The starting design is an antibody Fv, a paired VH and VL, modelled against the RNA-binding protein AU-1/ribonuclease E/G domain-containing protein from Spermatophyta, the seed plants. Structures and outcomes alike are computed, not measured: each effect comes from comparing how a structure prediction model rates the interfaces. Whether any of these designs really binds is unknown. Residues are numbered sequentially along each chain.

Target sequence: MFGQGTSQEKAILDVNLEAAKQIARELRLRDIGGIIVVDFIDMTDDSNKRLIYEEMKKAVEKDRSTVGVSELSKLGLMEITRKRVMCY

Starting design: VH: EVQLVESGGDLVKPGGSLKLSCAASGFDVRKVWMSWVRQTPDKRLEWVATISSIDGDTYYPDTVKGRFTISRDNAKNTLYLQMSSLKSEDTAMYYCTRTKKGFGFSSLIFWYWGQGTSVTVSS VL: NIMMTQSPSSLAVSAGEKVTMNCKSSQSLLDSKNGKNSLAWYQQKPGQSPKLLIYWALLRKSGVPDRFTGSGSGTDFTLTISSVQTEDLAVYYCHQSLSPSSNTFGGGTKLEIK

A model of the two together, with the target as the first chain:
């Protein structure tokens, strides 16, 4: 037996944080441009939503391109804008 | 608040056509993945179509590919399923879903479901 | 395509009892990119549309009581209800989604309350 509610909330946070890292890496590696909408797993804690936003901002700092990142909407949507480096 | 309301279900003859609608509220249909899932009279569930966020890529099982088309009208915030060459095995309750694409870029999760609209294909 | 087999097809228990139902896939559902199993559980109460309970085999959707527990990995998965309530009368479906083009539901397990 374990504290399912607290344990699951952390598990969702960890999954969303890892997704942010993977998405930032994929955007860079595949040189993805335009508007990208990320549909994170829903979270109820606003501090955790902020952690995901900060993680994405940190993760895209490595990108050679200009990357814009929105805060999460109430429904867990984040909008990312990226200019392709090699789209010419 | 997410709401999904399907409509357009009807009784049609084999070979006929029908267009289903799913009016969405509480989110922009362009910005999320959406799917159609049907439930046959024997209560089995079958995925029938998915449309991706933004780019609008579409996915279908072989059972309906070439006969069904998923689409959306972003201005009306509405998802559609155009069905043609209907067969008796297409008889089902058709559900609209707001779908999450799972982490790691591969899997779908049918996160919210509408109330369904009934389609009967009978001679 | 991936076959999904649920067992039992139906069962009846008294309120308060523990219930276990199984879902088996014809191939592994482990997503190599994220290390998660691409399996979900849905509940459909009489006269209602399906509702998501469990995703990635293990995680409960917000609002799902903690008496519902998903477990398993690879090809074998289990939904457990630790203390069945009368409102848990429903059909339970598992669903695999290895890719956007590969989605299969099990045949369902009907849970009745004596």
């Amino acid at each position: 037996m374990f504290g399912q509610g607290t344990s699951q909330e952390k598990a969702i946070l960890d999954v969303n944080l890892e997704a942010a890292k993977q998405i930032a890496r994929e955007l860079r590696l595949r040189d993805i441009g335009g508007i990208i909408v990320v549909d994170f797993i829903d979270m109820t804690d606003d501090s955790n939503k902020r952690l995901i936003y900060e993680e994405m901002k940190k993760a895209v700092e490595k990108d050679r391109s200009t990357v814009g990142v929105s805060e999460l909407s109430k429904l867990g949507l984040m909008e990312i804008t990226r200019k392709r480096v090699m789209c010419y | 608040e997410v709401q999904l309301v399907e409509s357009g279900g009807d009784l049609v003859k084999p070979g006929g056509s029908l267009k289903l609608s799913c009016a969405a509220s509480g989110f922009d249909v362009r910005k999320v993945w959406m799917s159609w899932v049907r439930q046959t009279p024997d209560k089995r569930l079958e995925w029938v179509a998915t449309i991706s966020s933004i780019d609008g890529d579409t996915y279908y099982p072989d059972t309906v590919k070439g006969r069904f088309t998923i689409s959306r009208d972003n201005a009306k915030n509405t998802l559609y399923l155009q069905m043609s060459s209907l067969k008796s095995e297409d008889t089902a309750m058709y559900y609209c879903t707001r779908t999450k694409k799972g982490f790691g870029f591969s899997s779908l999760i049918f996160w919210y479901w509408g109330q369904g609209t009934s389609v009967t294909v009978s001679s | 395509n991936i076959m999904m087999t649920q067992s039992p097809s139906s069962l009846a228990v008294s309120a308060g009892e523990k219930v276990t139902m199984n879902c088996k896939s014809s191939q592994s559902l482990l997503d190599s990119k994220n290390g998660k199993n691409s399996l979900a559980w849905y509940q459909q109460k009489p006269g209602q549309s399906p509702k998501l309970l469990i995703y990635w085999a293990l995680l409960r959707k917000s609002g799902v009581p903690d008496r519902f527990t998903g477990s398993g990995s690879g090809t074998d998965f289990t939904l457990t209800i630790s203390s069945v309530q009368t409102e848990d009368l429903a059909v339970y479906y598992c669903h695999q989604s290895l890719s956007p083009s590969s989605n299969t539901f099990g045949g369902g397990t009907k849970l009745e309350i004596k």

The Fv sits over a target surface made of helices, strand edges and an acidic loop. VH supplies most of the charge: Arg98 and Lys100, in CDR-H3, form salt bridges with the target's Asp39, Lys100 also pairs with Asp42, and Lys31 pairs with Glu79. Nonpolar contacts fill in around them. VH Phe103 lies on Val15 and Ala19 of a target helix, VH Trp111 and VL Tyr55 cover Ile41, and VL Trp56 touches both Val15 and Ile41. At the edge, VL Leu59 rests on Gln8.

One mutant combines three changes: VH arginine 98 to lysine, VH phenylalanine 103 to arginine and VL leucine 59 to histidine. They replace the Asp39 salt bridge, the aromatic contact with Val15 and Ala19, and the cover over Gln8. The mutant is predicted to bind much worse, and its placement is too uncertain for new contacts to be read. Lysine keeps the charge at 98, so a likelier problem is the new charge at 103, facing nonpolar helix residues, though the changes are not separated. The starting design remains the working design.

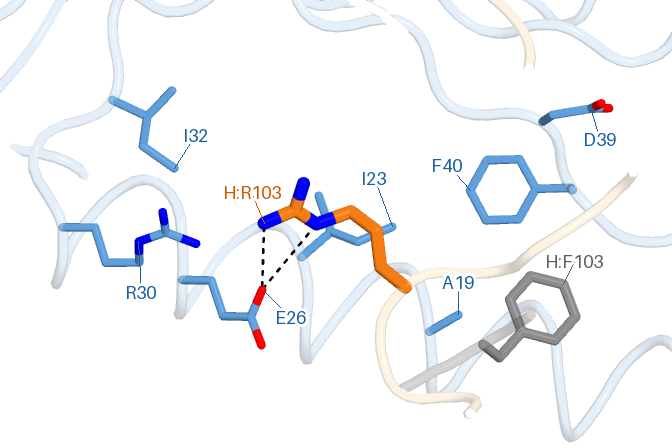
VH phenylalanine 103 (gray) changed to arginine (orange), with the target's Ala19, Ile23, Glu26, Arg30, Ile32, Asp39 and Phe40 in blue. In every panel, a dashed line is a polar contact in that particular model; the description keeps to bonds found in a majority of the models.

Here VH glycine 102 becomes methionine, VH serine 106 becomes phenylalanine and VL leucine 58 becomes phenylalanine. None of the old residues has a steady target contact. This mutant is predicted to bind better than the starting design. Met102 now reaches Val15, Asn16 and Ile41, while Phe106 finds no lasting partner and Phe58 only grazes Gln8; Trp111 loses its packing on Ile41. The added nonpolar surface at 102 probably helps, but the trio was tested together. All three changes enter the working design.

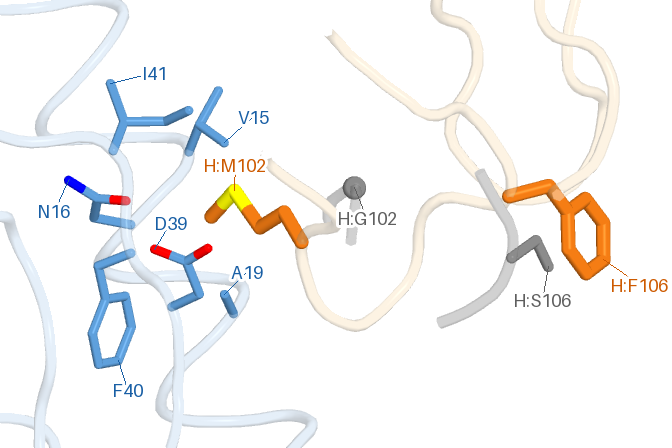
VH glycine 102 to methionine and serine 106 to phenylalanine, near the target's Val15, Asn16, Ala19, Asp39, Phe40 and Ile41.

Three more changes are made together: VH glycine 26 to leucine, VH lysine 101 to aspartate and VL leucine 59 to asparagine. Gly26 lightly meets Leu75, Lys101 skims Asp39, and Leu59 covers Gln8 and Ile12. Predicted binding is much worse, with no reliable placement from which to read contacts. Aspartate at 101 would set negative charge near the target's own Asp39, a plausible source of repulsion, but not one isolated here. The working design is unchanged.

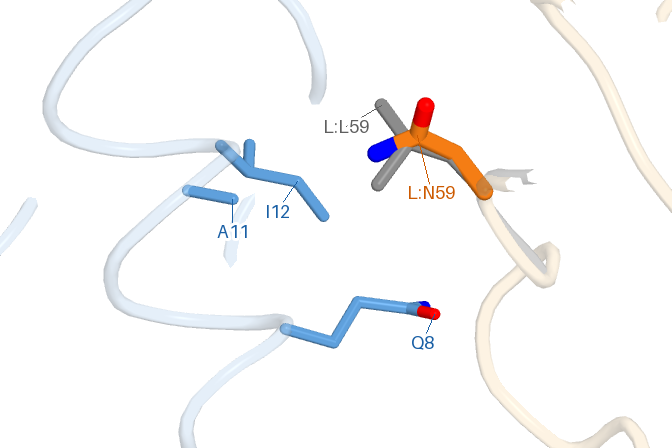
VL leucine 59 to asparagine, the mutant laid onto the earlier design's pose, with the target's Gln8, Ala11 and Ile12.

Asparagine at VL 59 appears again, now with VH lysine 101 to tyrosine and VH phenylalanine 105 to leucine. Before the changes, Phe105 packs on Val15, Leu59 on Gln8 and Ile12, and Lys101 brushes Asp39. The mutant is predicted to bind worse. Leu105 shifts to Ala19 and Gln22, while Tyr101 and Asn59 hold nothing steadily. Trp111 regains Ile41, yet Val2 loses Leu75. Asparagine's polarity may suit the spot beside Ile12 poorly. The working design stands.

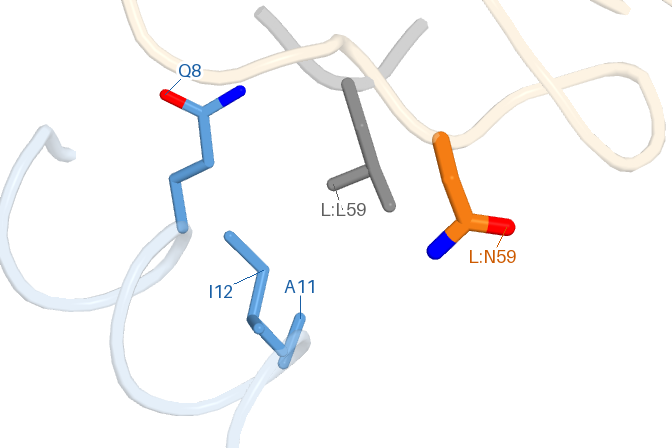
VL leucine 59 to asparagine, beside the target's Gln8, Ala11 and Ile12.

The following mutant carries VH threonine 99 to valine, VH leucine 108 to isoleucine and VL lysine 36 to tyrosine. Thr99 only skims Asp39, Leu108 has no steady contact, and Lys36 lightly meets Val15. Better binding is predicted. Tyr36 now packs firmly on Val15, Val99 and Ile108 behave much as their predecessors did, and VH Lys100 adds packing on Asp39. An aromatic ring probably suits Val15 better than a charged chain, though the gain belongs to the set. All three changes are carried forward.

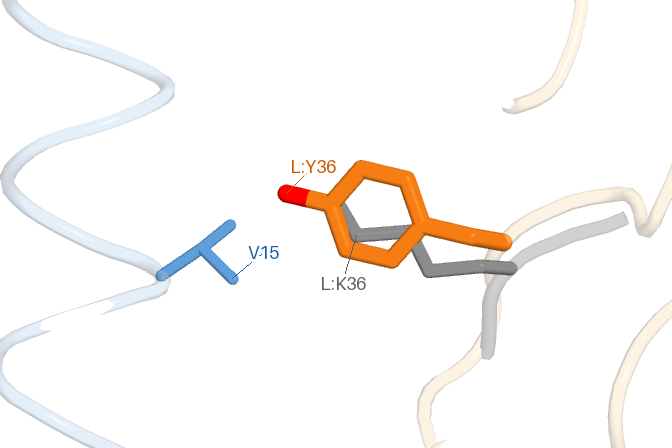
VL lysine 36 to tyrosine, facing the target's Val15.

Next, VH lysine 31 turns to glutamate, VH methionine 102 to histidine and VL phenylalanine 58 back to leucine. Lys31 bridges to Glu79 and packs on Val37; Met102 lies on Val15, Asn16 and Ile41; Phe58 grazes Gln8. The mutant is predicted to bind about as well as the working design, which is kept. Glu31 sits near Glu79 with like charge, while the side chain of His102 hydrogen-bonds to Val15's backbone and spreads over Ala19 and Phe40. That polar gain may offset the lost salt bridge.

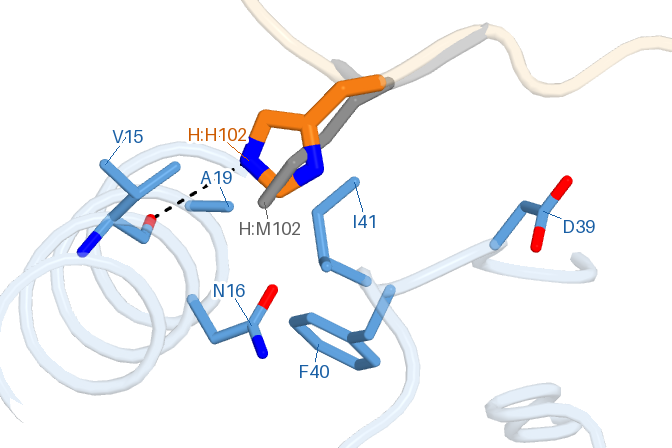
VH methionine 102 to histidine, among the target's Val15, Asn16, Ala19, Asp39, Phe40 and Ile41.

Another trio replaces VH lysine 100 with tyrosine, VH phenylalanine 103 with alanine and VL arginine 60 with aspartate. Lys100 is the busiest residue, with salt bridges to Asp39 and Asp42 and side-chain hydrogen bonds to the backbones of Phe40 and Leu75. Phe103 now covers Gln22, Ile23 and Glu26, and Arg60 uses its own backbone to bond Gln8. Binding is predicted to be much worse, and the placement is unreliable. Losing the charge at 100 is a likely contributor, alongside the lost ring at 103. Nothing is carried forward.

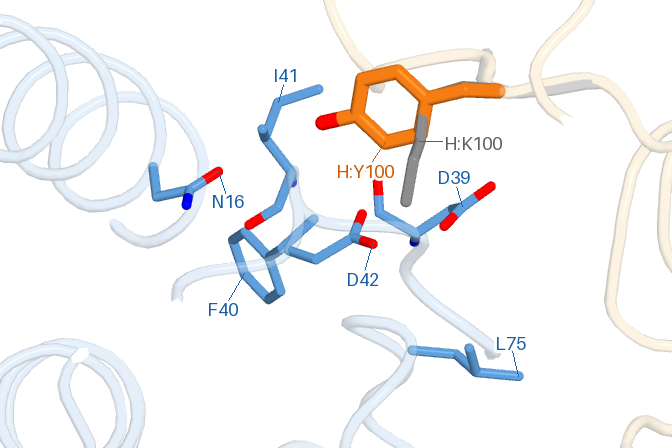
VH lysine 100 to tyrosine, the mutant laid onto the earlier design's pose, with the target's Asn16, Asp39, Phe40, Ile41, Asp42 and Leu75.

With VH lysine 31 to arginine, VH lysine 100 to leucine and VL tyrosine 36 to leucine, the mutant alters two charged contacts and the ring on Val15. It is predicted to bind much worse. Arg31 preserves both the Glu79 salt bridge and the packing on Val37, so the visible losses lie elsewhere: Leu100 keeps only packing on Asp39, and Leu36 loses Val15. An uncharged chain cannot answer the two aspartates, which probably matters. The working design stays in place.

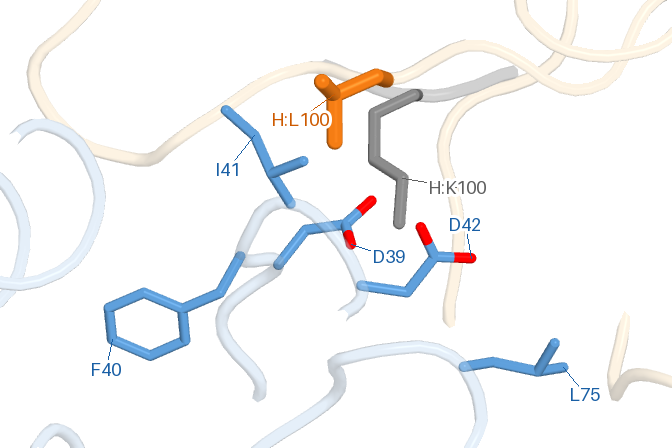
VH lysine 100 to leucine, near the target's Asp39, Phe40, Ile41, Asp42 and Leu75.

A further mutant has VH aspartate 55 to asparagine, VH methionine 102 to leucine and VH isoleucine 108 to leucine. Only Met102 touches the target steadily, at Val15, Asn16 and Ile41. The prediction is worse binding. Leu102 meets Ala19 and Phe40 instead, while Asn55 and Leu108 remain without steady contacts. Leucine's shorter, branched chain may fill this site less well, but the silent positions could also contribute. The changes are dropped.

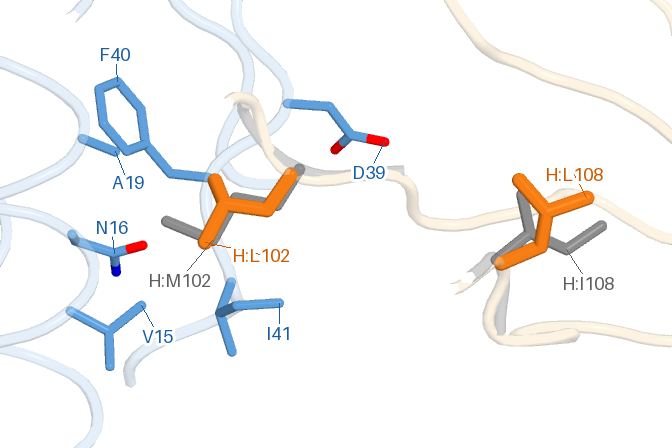
VH methionine 102 and isoleucine 108, both to leucine, with the target's Val15, Asn16, Ala19, Asp39, Phe40 and Ile41.

VH methionine 102 is next cut to alanine, together with VH tyrosine 112 to isoleucine and VL tyrosine 55 to glutamine. Tyr112 lightly meets Asp42 and Leu75; Tyr55 packs on Ile41. Much worse binding is predicted. Ala102 merely brushes Asp39 and Ile41, Ile112 has no steady partner, and Gln55 trades its packing for a hydrogen bond to Asp42. Lys100 also loses its Asp42 salt bridge. Alanine is probably too small for the site at 102, though blame is shared. The working design persists.

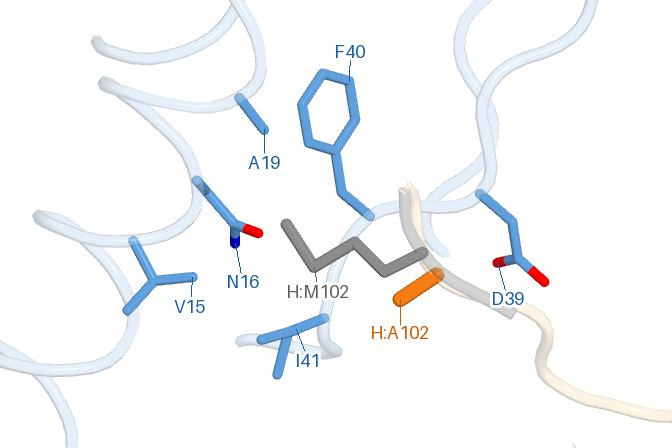
VH methionine 102 to alanine, with the target's Val15, Asn16, Ala19, Asp39, Phe40 and Ile41.

In this mutant VH arginine 98 becomes asparagine, VH methionine 102 becomes leucine and VL arginine 60 becomes phenylalanine. Arg98 holds the Asp39 salt bridge, Met102 its three-residue patch, and Arg60 the backbone bond to Gln8. Predicted binding falls far below that of the working design, which is retained. Asn98 has no steady contact and Leu102 covers Phe40 and Ile41, yet Phe60 keeps the backbone bond and adds packing on Gln8. The missing charge opposite Asp39 is a reasonable suspect, not a proven one.

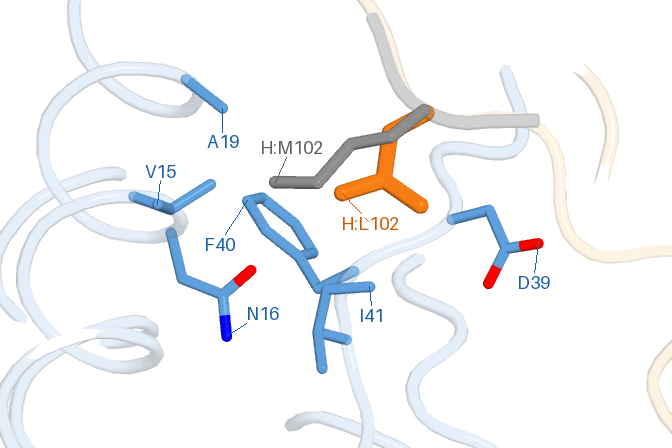
VH methionine 102 to leucine, with the target's Val15, Asn16, Ala19, Asp39, Phe40 and Ile41.

Two VH changes come as a pair: phenylalanine 27 to histidine and phenylalanine 103 to tyrosine. Phe27 skims Leu75, and Phe103 packs on Gln22, Ile23 and Glu26. The mutant is predicted to bind about equally well, so the working design is kept. His27 still skims Leu75, and Tyr103 covers the same three helix residues. Tyrosine retains the aromatic ring, which probably explains the unchanged contacts.

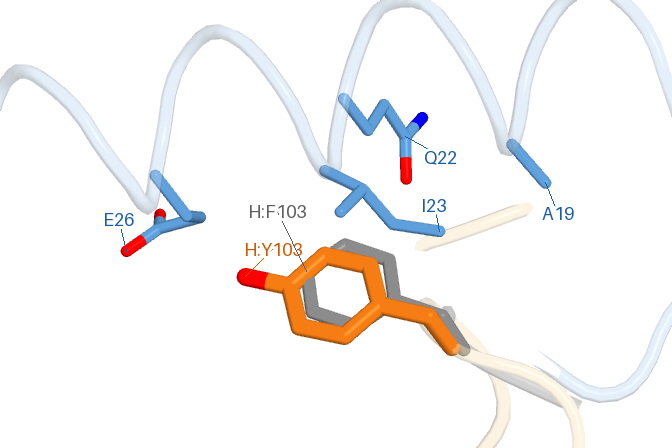
VH phenylalanine 103 to tyrosine, over the target's Ala19, Gln22, Ile23 and Glu26.

VH lysine 101 to leucine is joined by VH glycine 104 to threonine. Lys101 brushes Asp39 and Gly104 brushes Gln22. Despite a firmer contact between Thr104 and Gln22, binding is predicted to be much worse. Leu101 has no steady contact, Val2 and Val32 leave Leu75 and Leu77, and Ile54 moves from Val37 to Ile32 and Ile36. Removing positive charge near Asp39 may contribute. Neither change is kept.

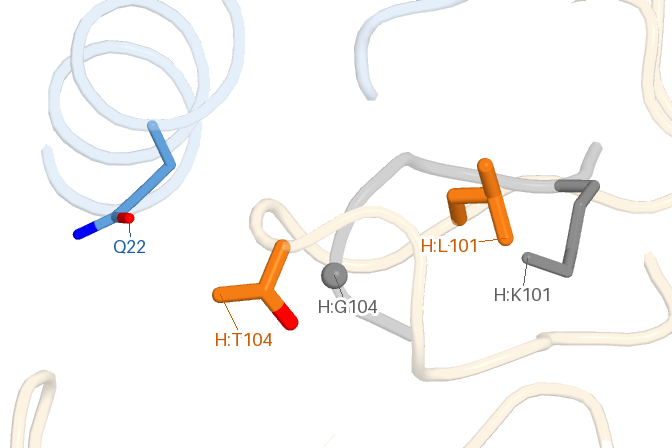
VH lysine 101 to leucine and glycine 104 to threonine, near the target's Gln22.

VH glycine 104 is changed again, to asparagine, with VH serine 107 to proline. Gly104 only brushes Gln22, and Ser107 has no steady contact. This pair is predicted to bind better, and both changes join the working design. Asn104 lightly meets Glu26 and Pro107 touches nothing steadily, but Met102 gains Ala19 and Ile23, plus a backbone-to-backbone hydrogen bond with Asp39. Some contacts of Val2, Lys31 and Lys100 are lost. Proline's rigidity may favor the loop's new placement.

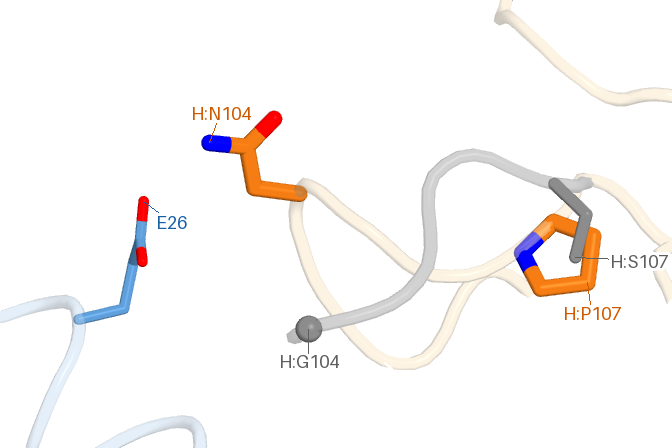
VH glycine 104 to asparagine and serine 107 to proline, the old binder laid onto the new pose, with the target's Glu26.

Finally for this site, VH methionine 102 becomes tyrosine, with VL tyrosine 55 to methionine and VL tryptophan 56 to leucine. Met102 now spans Ala19, Ile23, Asp39, Phe40 and Ile41; Tyr55 covers Ile41, and Trp56 covers Val15 and Ile41. The mutant is predicted to bind worse. Tyr102 gains side-chain hydrogen bonds to Asn16 and Ile41's backbone, and Met55 keeps Ile41, but Leu56 retains only Val15. The smaller, nonaromatic chain at 56 may cost cover. The working design is not replaced.

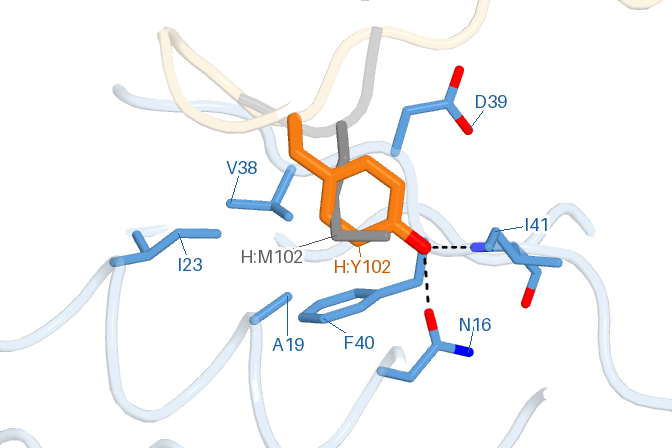
VH methionine 102 to tyrosine, with the target's Asn16, Ala19, Ile23, Val38, Asp39, Phe40 and Ile41.

The best design is therefore the one with VH Val99, Met102, Asn104, Phe106, Pro107 and Ile108, and VL Tyr36 and Phe58. It is predicted to bind much better than the starting design.

Final design: VH: EVQLVESGGDLVKPGGSLKLSCAASGFDVRKVWMSWVRQTPDKRLEWVATISSIDGDTYYPDTVKGRFTISRDNAKNTLYLQMSSLKSEDTAMYYCTRVKKMFNFFPIIFWYWGQGTSVTVSS VL: NIMMTQSPSSLAVSAGEKVTMNCKSSQSLLDSKNGYNSLAWYQQKPGQSPKLLIYWAFLRKSGVPDRFTGSGSGTDFTLTISSVQTEDLAVYYCHQSLSPSSNTFGGGTKLEIK

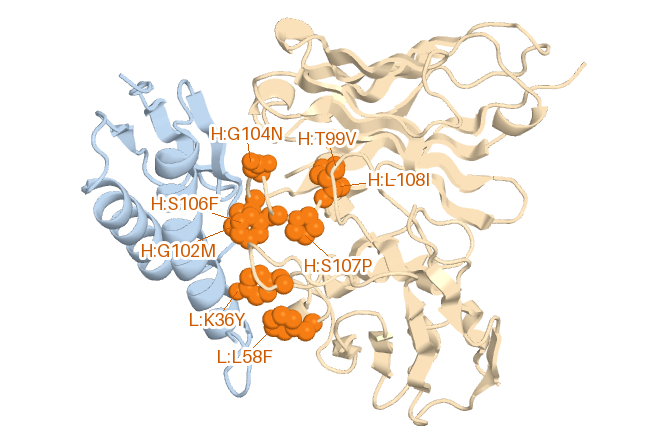
The whole final complex, target pale blue and binder pale orange, with the side chains that differ from the start as orange spheres.

What this target appears to want is positive charge beside its acidic residues and nonpolar bulk over its helices. The predictions favor Lys100 of VH, which reaches Asp39 and Asp42; tyrosine and leucine there both came in much weaker mutants. They also favor Arg98 opposite Asp39, where even lysine appeared in a poor combination, and a lysine at 101. At VH 31 the evidence is softer: glutamate was tolerated in one set, despite facing Glu79.

VH 102 favors a long, flexible, nonpolar chain. Methionine outlasted leucine, alanine and tyrosine, while histidine roughly matched it in company. VH 103 favors an aromatic ring, phenylalanine or tyrosine; arginine and alanine are best avoided. In the final model, Phe105 and Phe106 extend this cover across Ala19, Gln22, Ile23 and Glu26.

On VL, the predictions favor aromatic residues at 36, 55 and 56, over Val15 and Ile41, and leucine at 59 rather than histidine or asparagine. Arg60 is best left alone, although its bond to Gln8 comes from the backbone. Most of these changes were tested in groups, so each preference is a lead, not a settled rule. A new contact alone is also a poor guide: threonine at VH 104 gained one in a much weaker mutant, whereas asparagine there, paired with Pro107, accompanied an improvement while barely meeting the target.